Scientist: An arginine on one of the target's helices reaches into a group of acidic side chains on our antibody Fv. The target is an antitoxin VbhA domain-containing protein from Actinomycetes.

Its sequence is: MAETLDLDKRWPELFAQLDQAQHRAVMQALAASWHEGVQHTREDVENLTDYVRGAIDKDEYRRRAHAAARRGTA

The starting Fv is: VH: QVQLVQSGAEVKKPGASVKVSCKAFGYTFTDYEYHWVRQAPGQGLEWVGWILADRGMRNYAQKFQGRVTMTRDTSISTAYMELSRLRSDDTAVYYCAREGSVDDKEVIWGQGTMVTVSS VL: DIQMTQSPSSVSASVGDRVTIACRASESVGNNLNWYQQRPGKAPQLLIYAASNLESGVPSRFSGSGSGTDFTLTINSLQPEDFATYYCQQDYNLSYTFGGGTKLEIK

Co-folded model of the target and the binder:
Amino acid sequence: MAETLDLDKRWPELFAQLDQAQHRAVMQALAASWHEGVQHTREDVENLTDYVRGAIDKDEYRRRAHAAARRGTA
Amino acid sequence: QVQLVQSGAEVKKPGASVKVSCKAFGYTFTDYEYHWVRQAPGQGLEWVGWILADRGMRNYAQKFQGRVTMTRDTSISTAYMELSRLRSDDTAVYYCAREGSVDDKEVIWGQGTMVTVSS
Amino acid sequence: DIQMTQSPSSVSASVGDRVTIACRASESVGNNLNWYQQRPGKAPQLLIYAASNLESGVPSRFSGSGSGTDFTLTINSLQPEDFATYYCQQDYNLSYTFGGGTKLEIK
């Protein structure tokens, strides 16, 4: 049975500071990754929403994503 | 030497799929984000999508949602773009590009892969 | 997706001229705007990132300005090697887009 992607329902606080366009952009990227087998952690979603709302810049987002990937594979 | 090398030209019929590869040399593949950009003959640049090599986060331009899949194989330092249900207006040169990182801001482009879709 | 509109679509100018190329975003992108140069038959090359920063090796006759929705690339003292097509490209969020391009022809 296929699951719907509902990460914004699972962690609504991470989306609270996003406007509607930002919310939609985050969900689009999460869906694209989910279709290819990525199982998103709360940290994945937090890093992405923080980047989209401007709390961190692109370089910091990449640094956090890289660190998370190393922890996930160790 | 830092470079991206793409797979060779493809000729496809409408309705088929194509998968273009982009192999990285001379640096750590997983530190970077990879973009695919296409250019139809005589036309401008069109962004297709990106993939983050280590975590696999990715996003696609709206017009390609449902038709494009971007993947990578980190064991061979290679990014892939697969475009399905091809039509004649998908005829273009497809470029991969490595976007710069915190430690290396340089953008590196592959040589391009011509994909021709014709009956 | 954020739409990027470039003007003019083409320009013809003489060596030594000052040329300006405009780029407008359909919504604010802050300073997340890059400029690329593409010479005929070649892959694009980054000229300017974050609206105004010159990429390493780019001649100082190139400059970028603007923020939000309105951006300008300026070439001071046009040189023969500047014959190319120029693209703006936003990288503000998770979806990137290019402008339609400006073809610069040197008379």

Colleague: That is R62, which forms salt bridges with H:E33 and H:E99. H: and L: mark the antibody's heavy and light chains, each numbered sequentially, and residues without a prefix are the target's. Every structure and every effect on binding here is a computer prediction, not a measurement.

Scientist: What does H:R58N do in CDR-H2?

Colleague: Predicted binding is weaker. The arginine lies along A32, S33 and E36. Asparagine keeps A32 and hydrogen-bonds to the S33 backbone, but no longer reaches E36. A long, positive side chain probably suits that acidic helix end better. The start remains the parent sequence, meaning the best so far, on which we build.

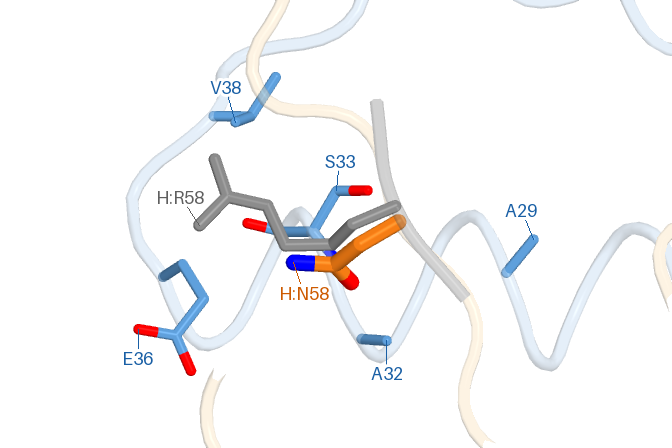
H:R58N near A32, S33 and E36, with the old side chain gray, the new one orange and target residues blue. The close-ups each come from a single predicted structure, whose polar contacts are dashed; the discussion ignores those that don't recur across predictions.

Scientist: What about H:D54E, H:R58A and H:G100D together?

Colleague: That design scores below the parent sequence. H:A58 only grazes A29 and A32, H:E54 keeps A69 but loses H66, and H:D100 preserves the backbone hydrogen bond to R62. Shortening the arginine again may contribute, though the mutations aren't separated.

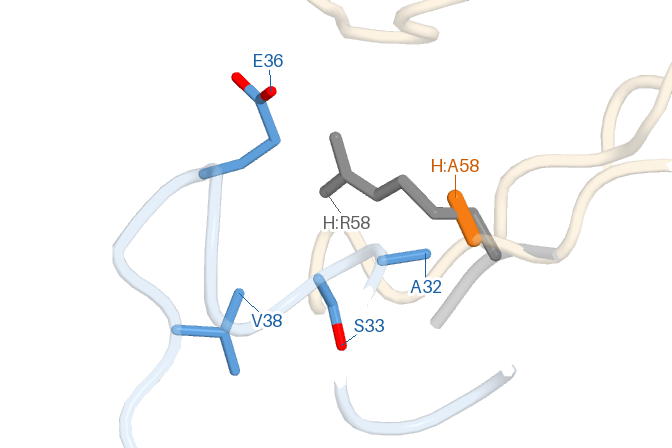
H:R58A beside A32, S33, E36 and V38.

Scientist: And H:D54E with H:R55D and L:Y96N?

Colleague: The modelled interaction gets much stronger, making this the parent sequence. H:E54 keeps H66 and A69, adds A65 and hydrogen-bonds to H66. H:D55 rests against A65, giving up the arginine's salt bridge with D44 and hydrogen bond to the Q39 backbone. L:N96 loses the tyrosine's faint touch on K58. Those exchanges don't readily explain so large a gain, and no single mutation can take the credit.

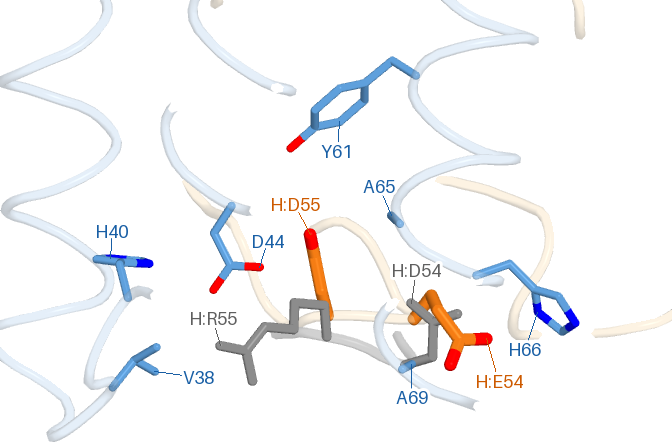
H:D54E and H:R55D among D44, A65, H66 and A69.

Scientist: How do H:Y32Q, H:E54M and H:G56S fare?

Colleague: They are expected to hurt, so we leave them out. Methionine still meets H66 and A69, but loses A65 and the hydrogen bond to H66, a possible cost. H:Q32 drops a marginal contact with R62, while position 56 brushes S33 either way.

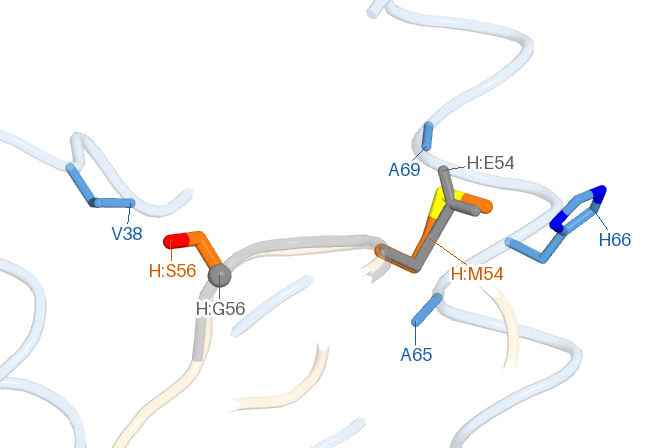
H:E54M and H:G56S with V38, A65, H66 and A69.

Scientist: What happens with H:E54S alone?

Colleague: It scores above the parent sequence and replaces it. Serine touches just H66, and H:T30 now supplies a hydrogen bond to that histidine. A smaller side chain may let the neighbouring loop settle against the helix. The gain comes even though H:D55 now sits near the similarly negative D44.

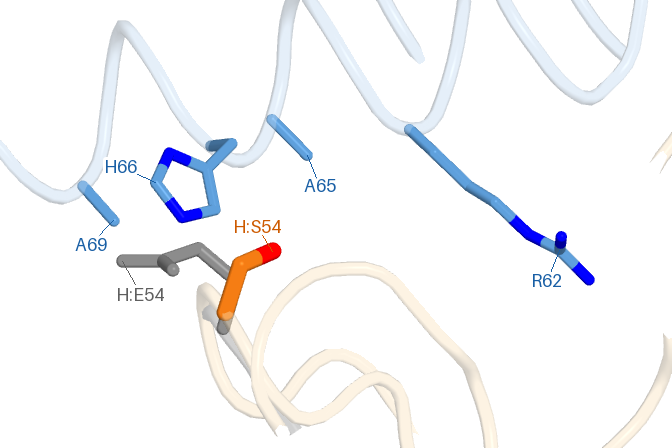
H:E54S facing R62, A65, H66 and A69.

Scientist: What does H:D55R do from there?

Colleague: Predicted binding is much weaker, so aspartate stays. Arginine replaces the like-charge pairing with a salt bridge to D44 and lies against A65, A68 and A69, which looks favorable. H:T30 loses its bond to H66, but the contacts don't account for a drop this large.

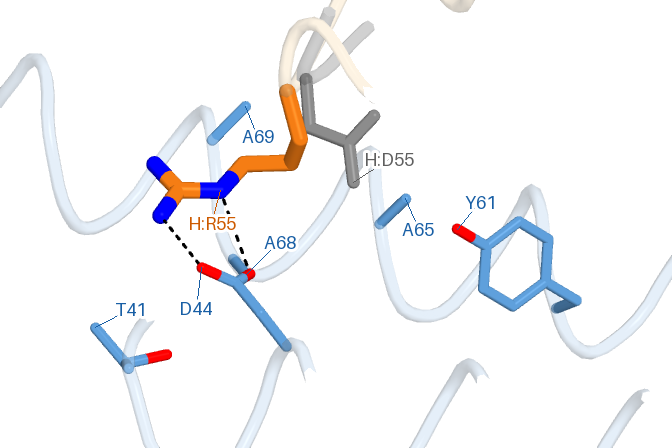
H:D55R near D44, A65, A68 and A69.

Scientist: Suppose H:D55R comes with H:E33V and L:N96Y?

Colleague: That is expected to be a much weaker binder too. H:R55 again pairs with D44. H:V33 trades the glutamate's salt bridge, by now with K58, for contact with R62, and H-bonding to K58 comes from L:Y96, where asparagine had no lasting contact. H:M57 loses L30 and L48, so reduced hydrophobic contact might contribute.

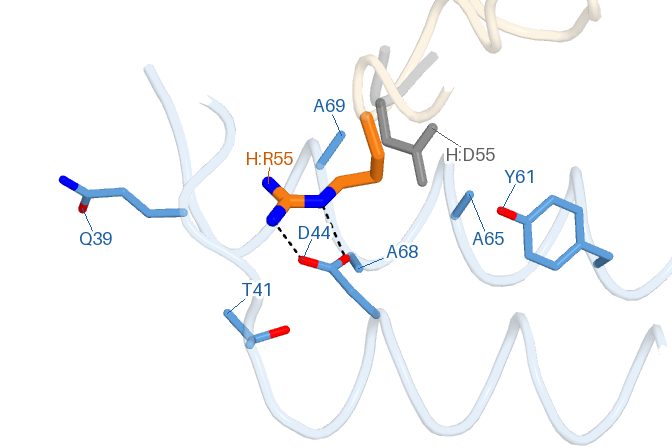
H:D55R with Q39, D44, A65, A68 and A69.

Scientist: How about H:T30S, H:S54D and L:N93W?

Colleague: The design scores far below the parent sequence. In CDR-L3, tryptophan keeps the asparagine's contacts with Q22 and A25 and adds A21, Y51 and V52. The hydrogen bond to H66 passes from position 30 to H:D54, and L:L94 loses V26. The cause is unclear, but a wider footprint evidently doesn't guarantee a better prediction.

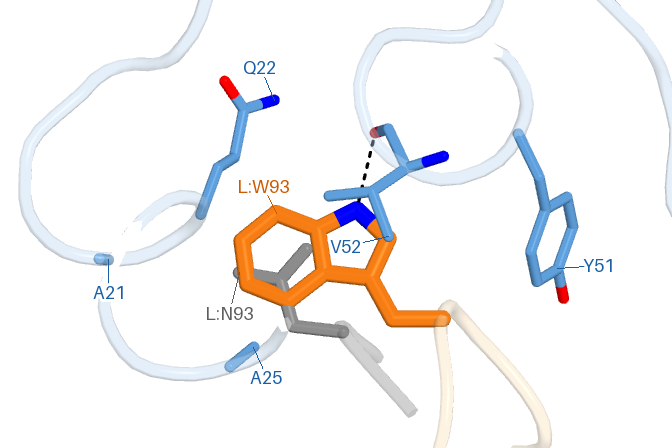
L:N93W beside A21, Q22, A25, Y51 and V52.

Scientist: And H:G100Y and H:S101K in CDR-H3, with L:N93F?

Colleague: The modelled interaction gets much weaker. H:Y100 makes the same backbone bond to R62 as glycine, and H:K101, like serine, only skims D59 and R62. L:F93 keeps Q22 and exchanges A25 for V52. H:T30 loses its H66 bond and L:L94 loses V26, suggesting that the added bulk disturbs the fit elsewhere.

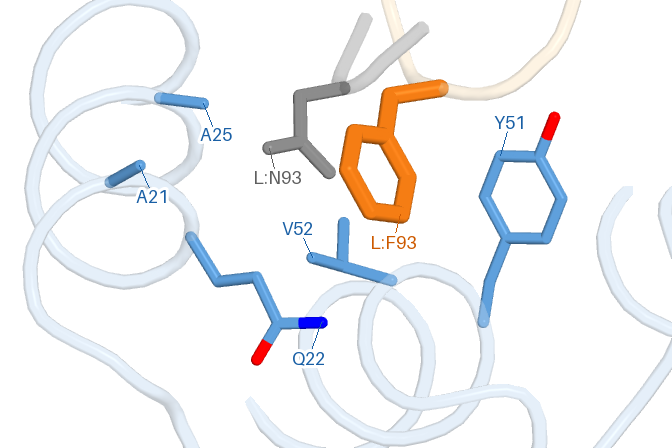
L:N93F near Q22, A25 and V52.

Scientist: What comes of H:E33V, H:L52I and H:D55R?

Colleague: Predicted binding is stronger, and this becomes the parent sequence. The antibody shifts on the target. H:V33 gives up the K58 salt bridge and rests on R62, while H:I52 adds A65 to the leucine's contact with Y61. H:R55 turns the like-charge pairing with D44 into a salt bridge, hydrogen-bonds to the Q39 backbone and touches A65 and A69.

The earlier design with H:V33 and H:R55 differs only in having H:L52 and L:Y96. Isoleucine may permit a placement that suits the arginine, but its effect isn't isolated.

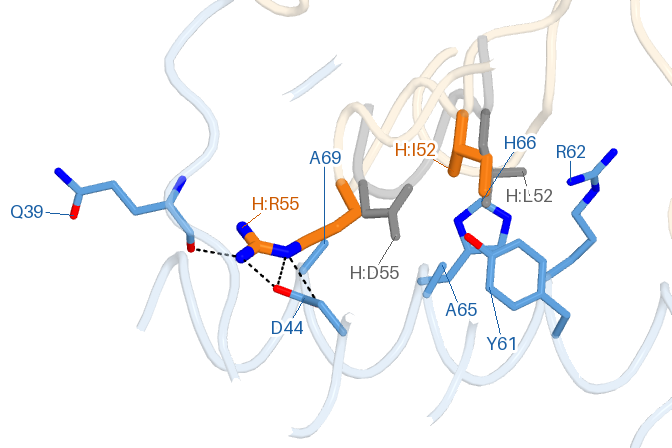
H:D55R and H:L52I among Q39, D44, Y61, A65 and A69.

Scientist: Where do H:D31S, H:I52L and H:R58K take us?

Colleague: They are expected to hurt. Lysine gains a salt bridge with E36 but loses S33, and H:S31 lacks the backbone bond to H66. Leucine touches Y61 and A65 as isoleucine does, yet the hydrogen bonds from H:S54 to H66 and H:R55 to Q39 disappear. Even conservative mutations may unsettle this loop.

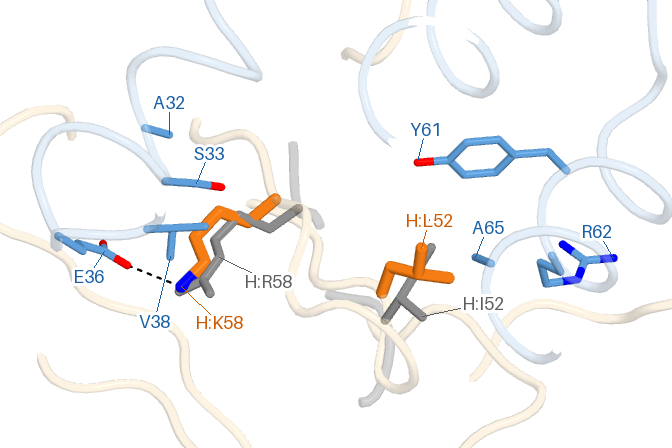
H:R58K and H:I52L with A32, S33, E36, Y61 and A65.

Scientist: What about H:T30N, H:I52W and H:G56F?

Colleague: That design is expected to be a far weaker binder. H:W52 keeps A65 but loses Y61, and H:N30 loses a slight touch on H66. H:F56 engages S33 and V38 more than glycine does, but H:S54 leaves H66 and H:R55 loses Q39. Perhaps the large rings displace CDR-H2.

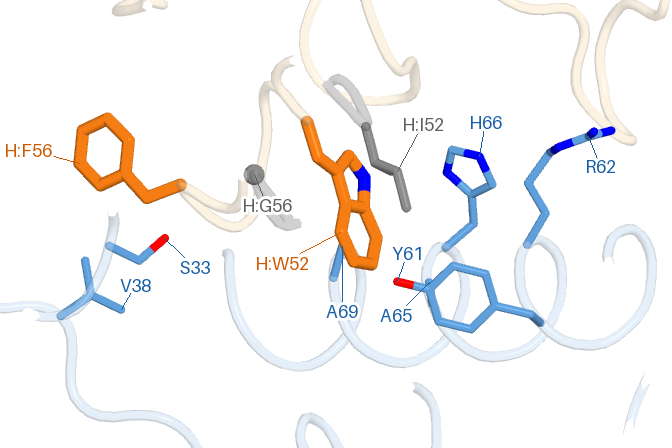
H:I52W and H:G56F near S33, V38, Y61 and A65.

Scientist: How does a design with H:Y32R, H:R58H and H:V102Y compare?

Colleague: It scores far below the parent sequence. Histidine retains A32, S33 and E36 and adds hydrogen bonds to the target's backbone. H:R32 still grazes H66, and H:Y102 still meets D59. H:R55 loses A65 and H:E99 loses K58, but these modest differences leave the large drop unexplained.

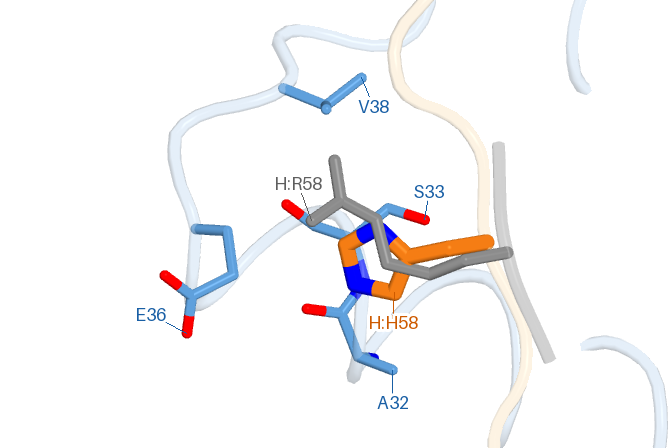
H:R58H against A32, S33, E36 and V38.

Scientist: And H:M57W by itself?

Colleague: Predicted binding is much weaker, so methionine stays. It sits against H40, whereas tryptophan meets D44, Y61 and A65 instead. H:R55 loses its Q39 bond and H:S54 no longer nestles against H66. The rigid ring probably crowds a surface its neighbours already use.

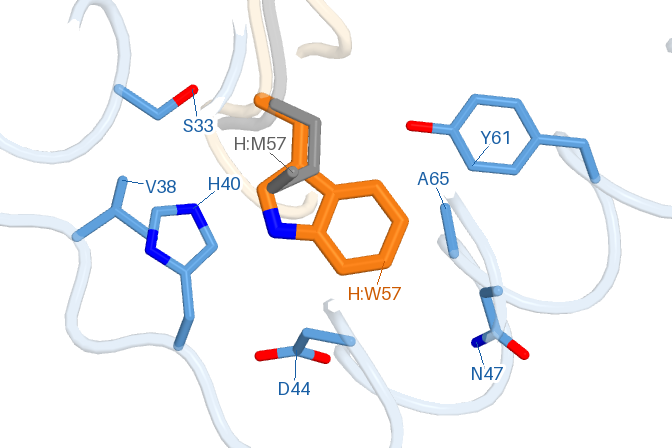
H:M57W among H40, D44, Y61 and A65.

Scientist: On the light chain, what do L:N53T, L:D91S and L:N93G do?

Colleague: The modelled interaction is about the same, and we keep the parent sequence. Position 53 has no lasting contact either way. L:S91 replaces the K58 salt bridge with a backbone hydrogen bond, and L:G93 keeps its backbone bond to Y51 while losing V52. Backbone contacts may be enough here.

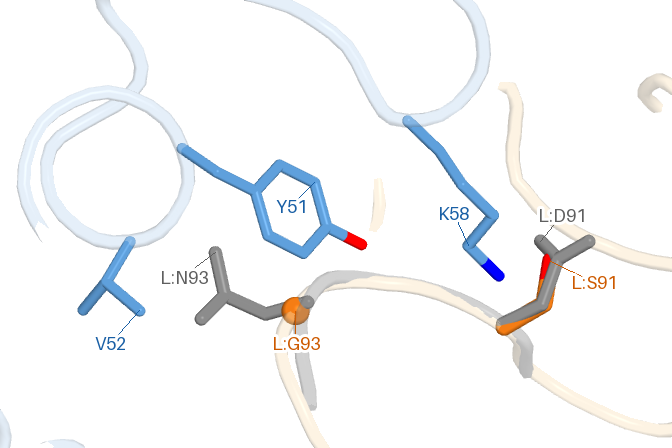
L:N93G and L:D91S beside Y51, V52 and K58.

Scientist: What is the effect of H:D31Q, H:S54Q and H:R55F?

Colleague: They are expected to hurt greatly. The original residues hydrogen-bond to H66 and Q39 and pair with D44, and phenylalanine cannot form that salt bridge. However, this antibody can't be placed reliably on the target, so its contacts are unknown and any explanation is tentative.

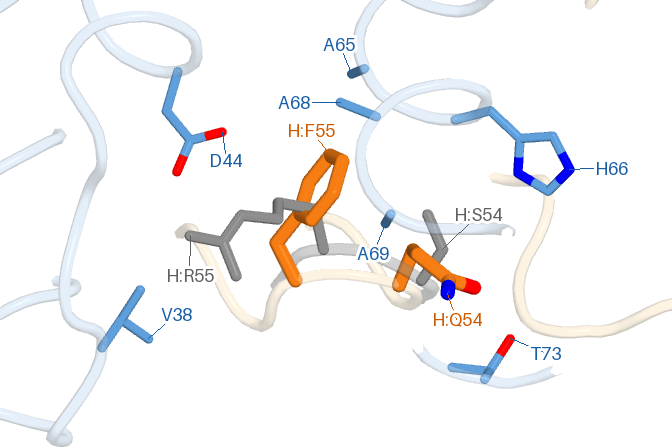
H:R55F and H:S54Q shown with D44, A65, H66 and A69.

Scientist: And L:N93G on its own?

Colleague: Predicted binding is essentially unchanged, and asparagine stays. Glycine again loses V52 and preserves its backbone bond to Y51, which suggests that the asparagine side chain adds little.

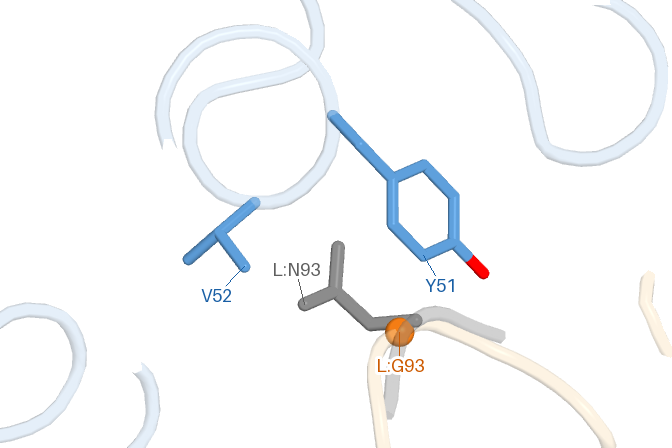
L:N93G next to Y51 and V52.

Scientist: Which design is best overall?

Colleague: The one carrying H:E33V, H:L52I, H:D54S and L:Y96N relative to the start, with arginine restored at H:55. It is expected to be a much stronger binder than the starting Fv, and its interface is predicted with confidence.

Its sequence is: VH: QVQLVQSGAEVKKPGASVKVSCKAFGYTFTDYVYHWVRQAPGQGLEWVGWIIASRGMRNYAQKFQGRVTMTRDTSISTAYMELSRLRSDDTAVYYCAREGSVDDKEVIWGQGTMVTVSS VL: DIQMTQSPSSVSASVGDRVTIACRASESVGNNLNWYQQRPGKAPQLLIYAASNLESGVPSRFSGSGSGTDFTLTINSLQPEDFATYYCQQDYNLSNTFGGGTKLEIK

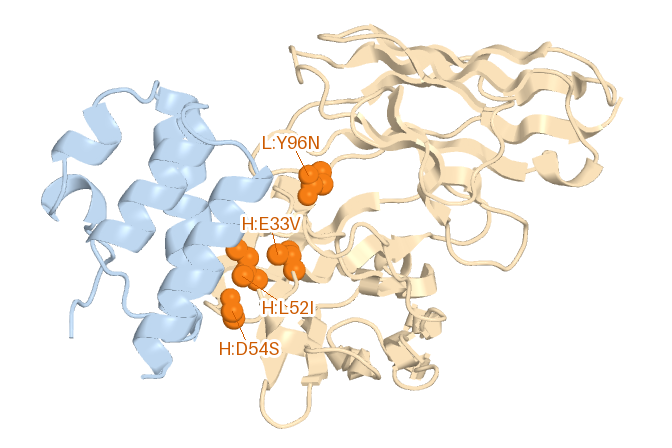
The whole final complex, with the target pale blue, the binder pale orange and side chains that differ from the start as orange spheres.

Scientist: So what does this target want from a binder?

Colleague: The predictions favor a closely fitted CDR-H2. That means a branched aliphatic H:I52 against Y61 and A65, a small polar H:S54 at H66, a flexible H:M57 by H40, and a long, positive H:R58 along A32, S33 and E36. H:R55 pairs with D44, but restoring it is favored only alongside H:V33 and H:I52, so that salt bridge has to be judged in context.

Around that loop, the best model holds R62 with nonpolar H:V33 and acidic H:E99, and sets hydrophobic L:L94 against A25, Y51 and V52, though H:E99 and L:L94 are never varied. Small residues appear tolerated at L:91 and L:93.

The predictions disfavor shortening H:R58 and putting tryptophan at H:57. Designs with new aromatic rings elsewhere in CDR-H2, in CDR-H3 or at L:93 also score far lower, although each carries other mutations too. Overall, they favor preserving the loops' fit over adding bulk for extra contact.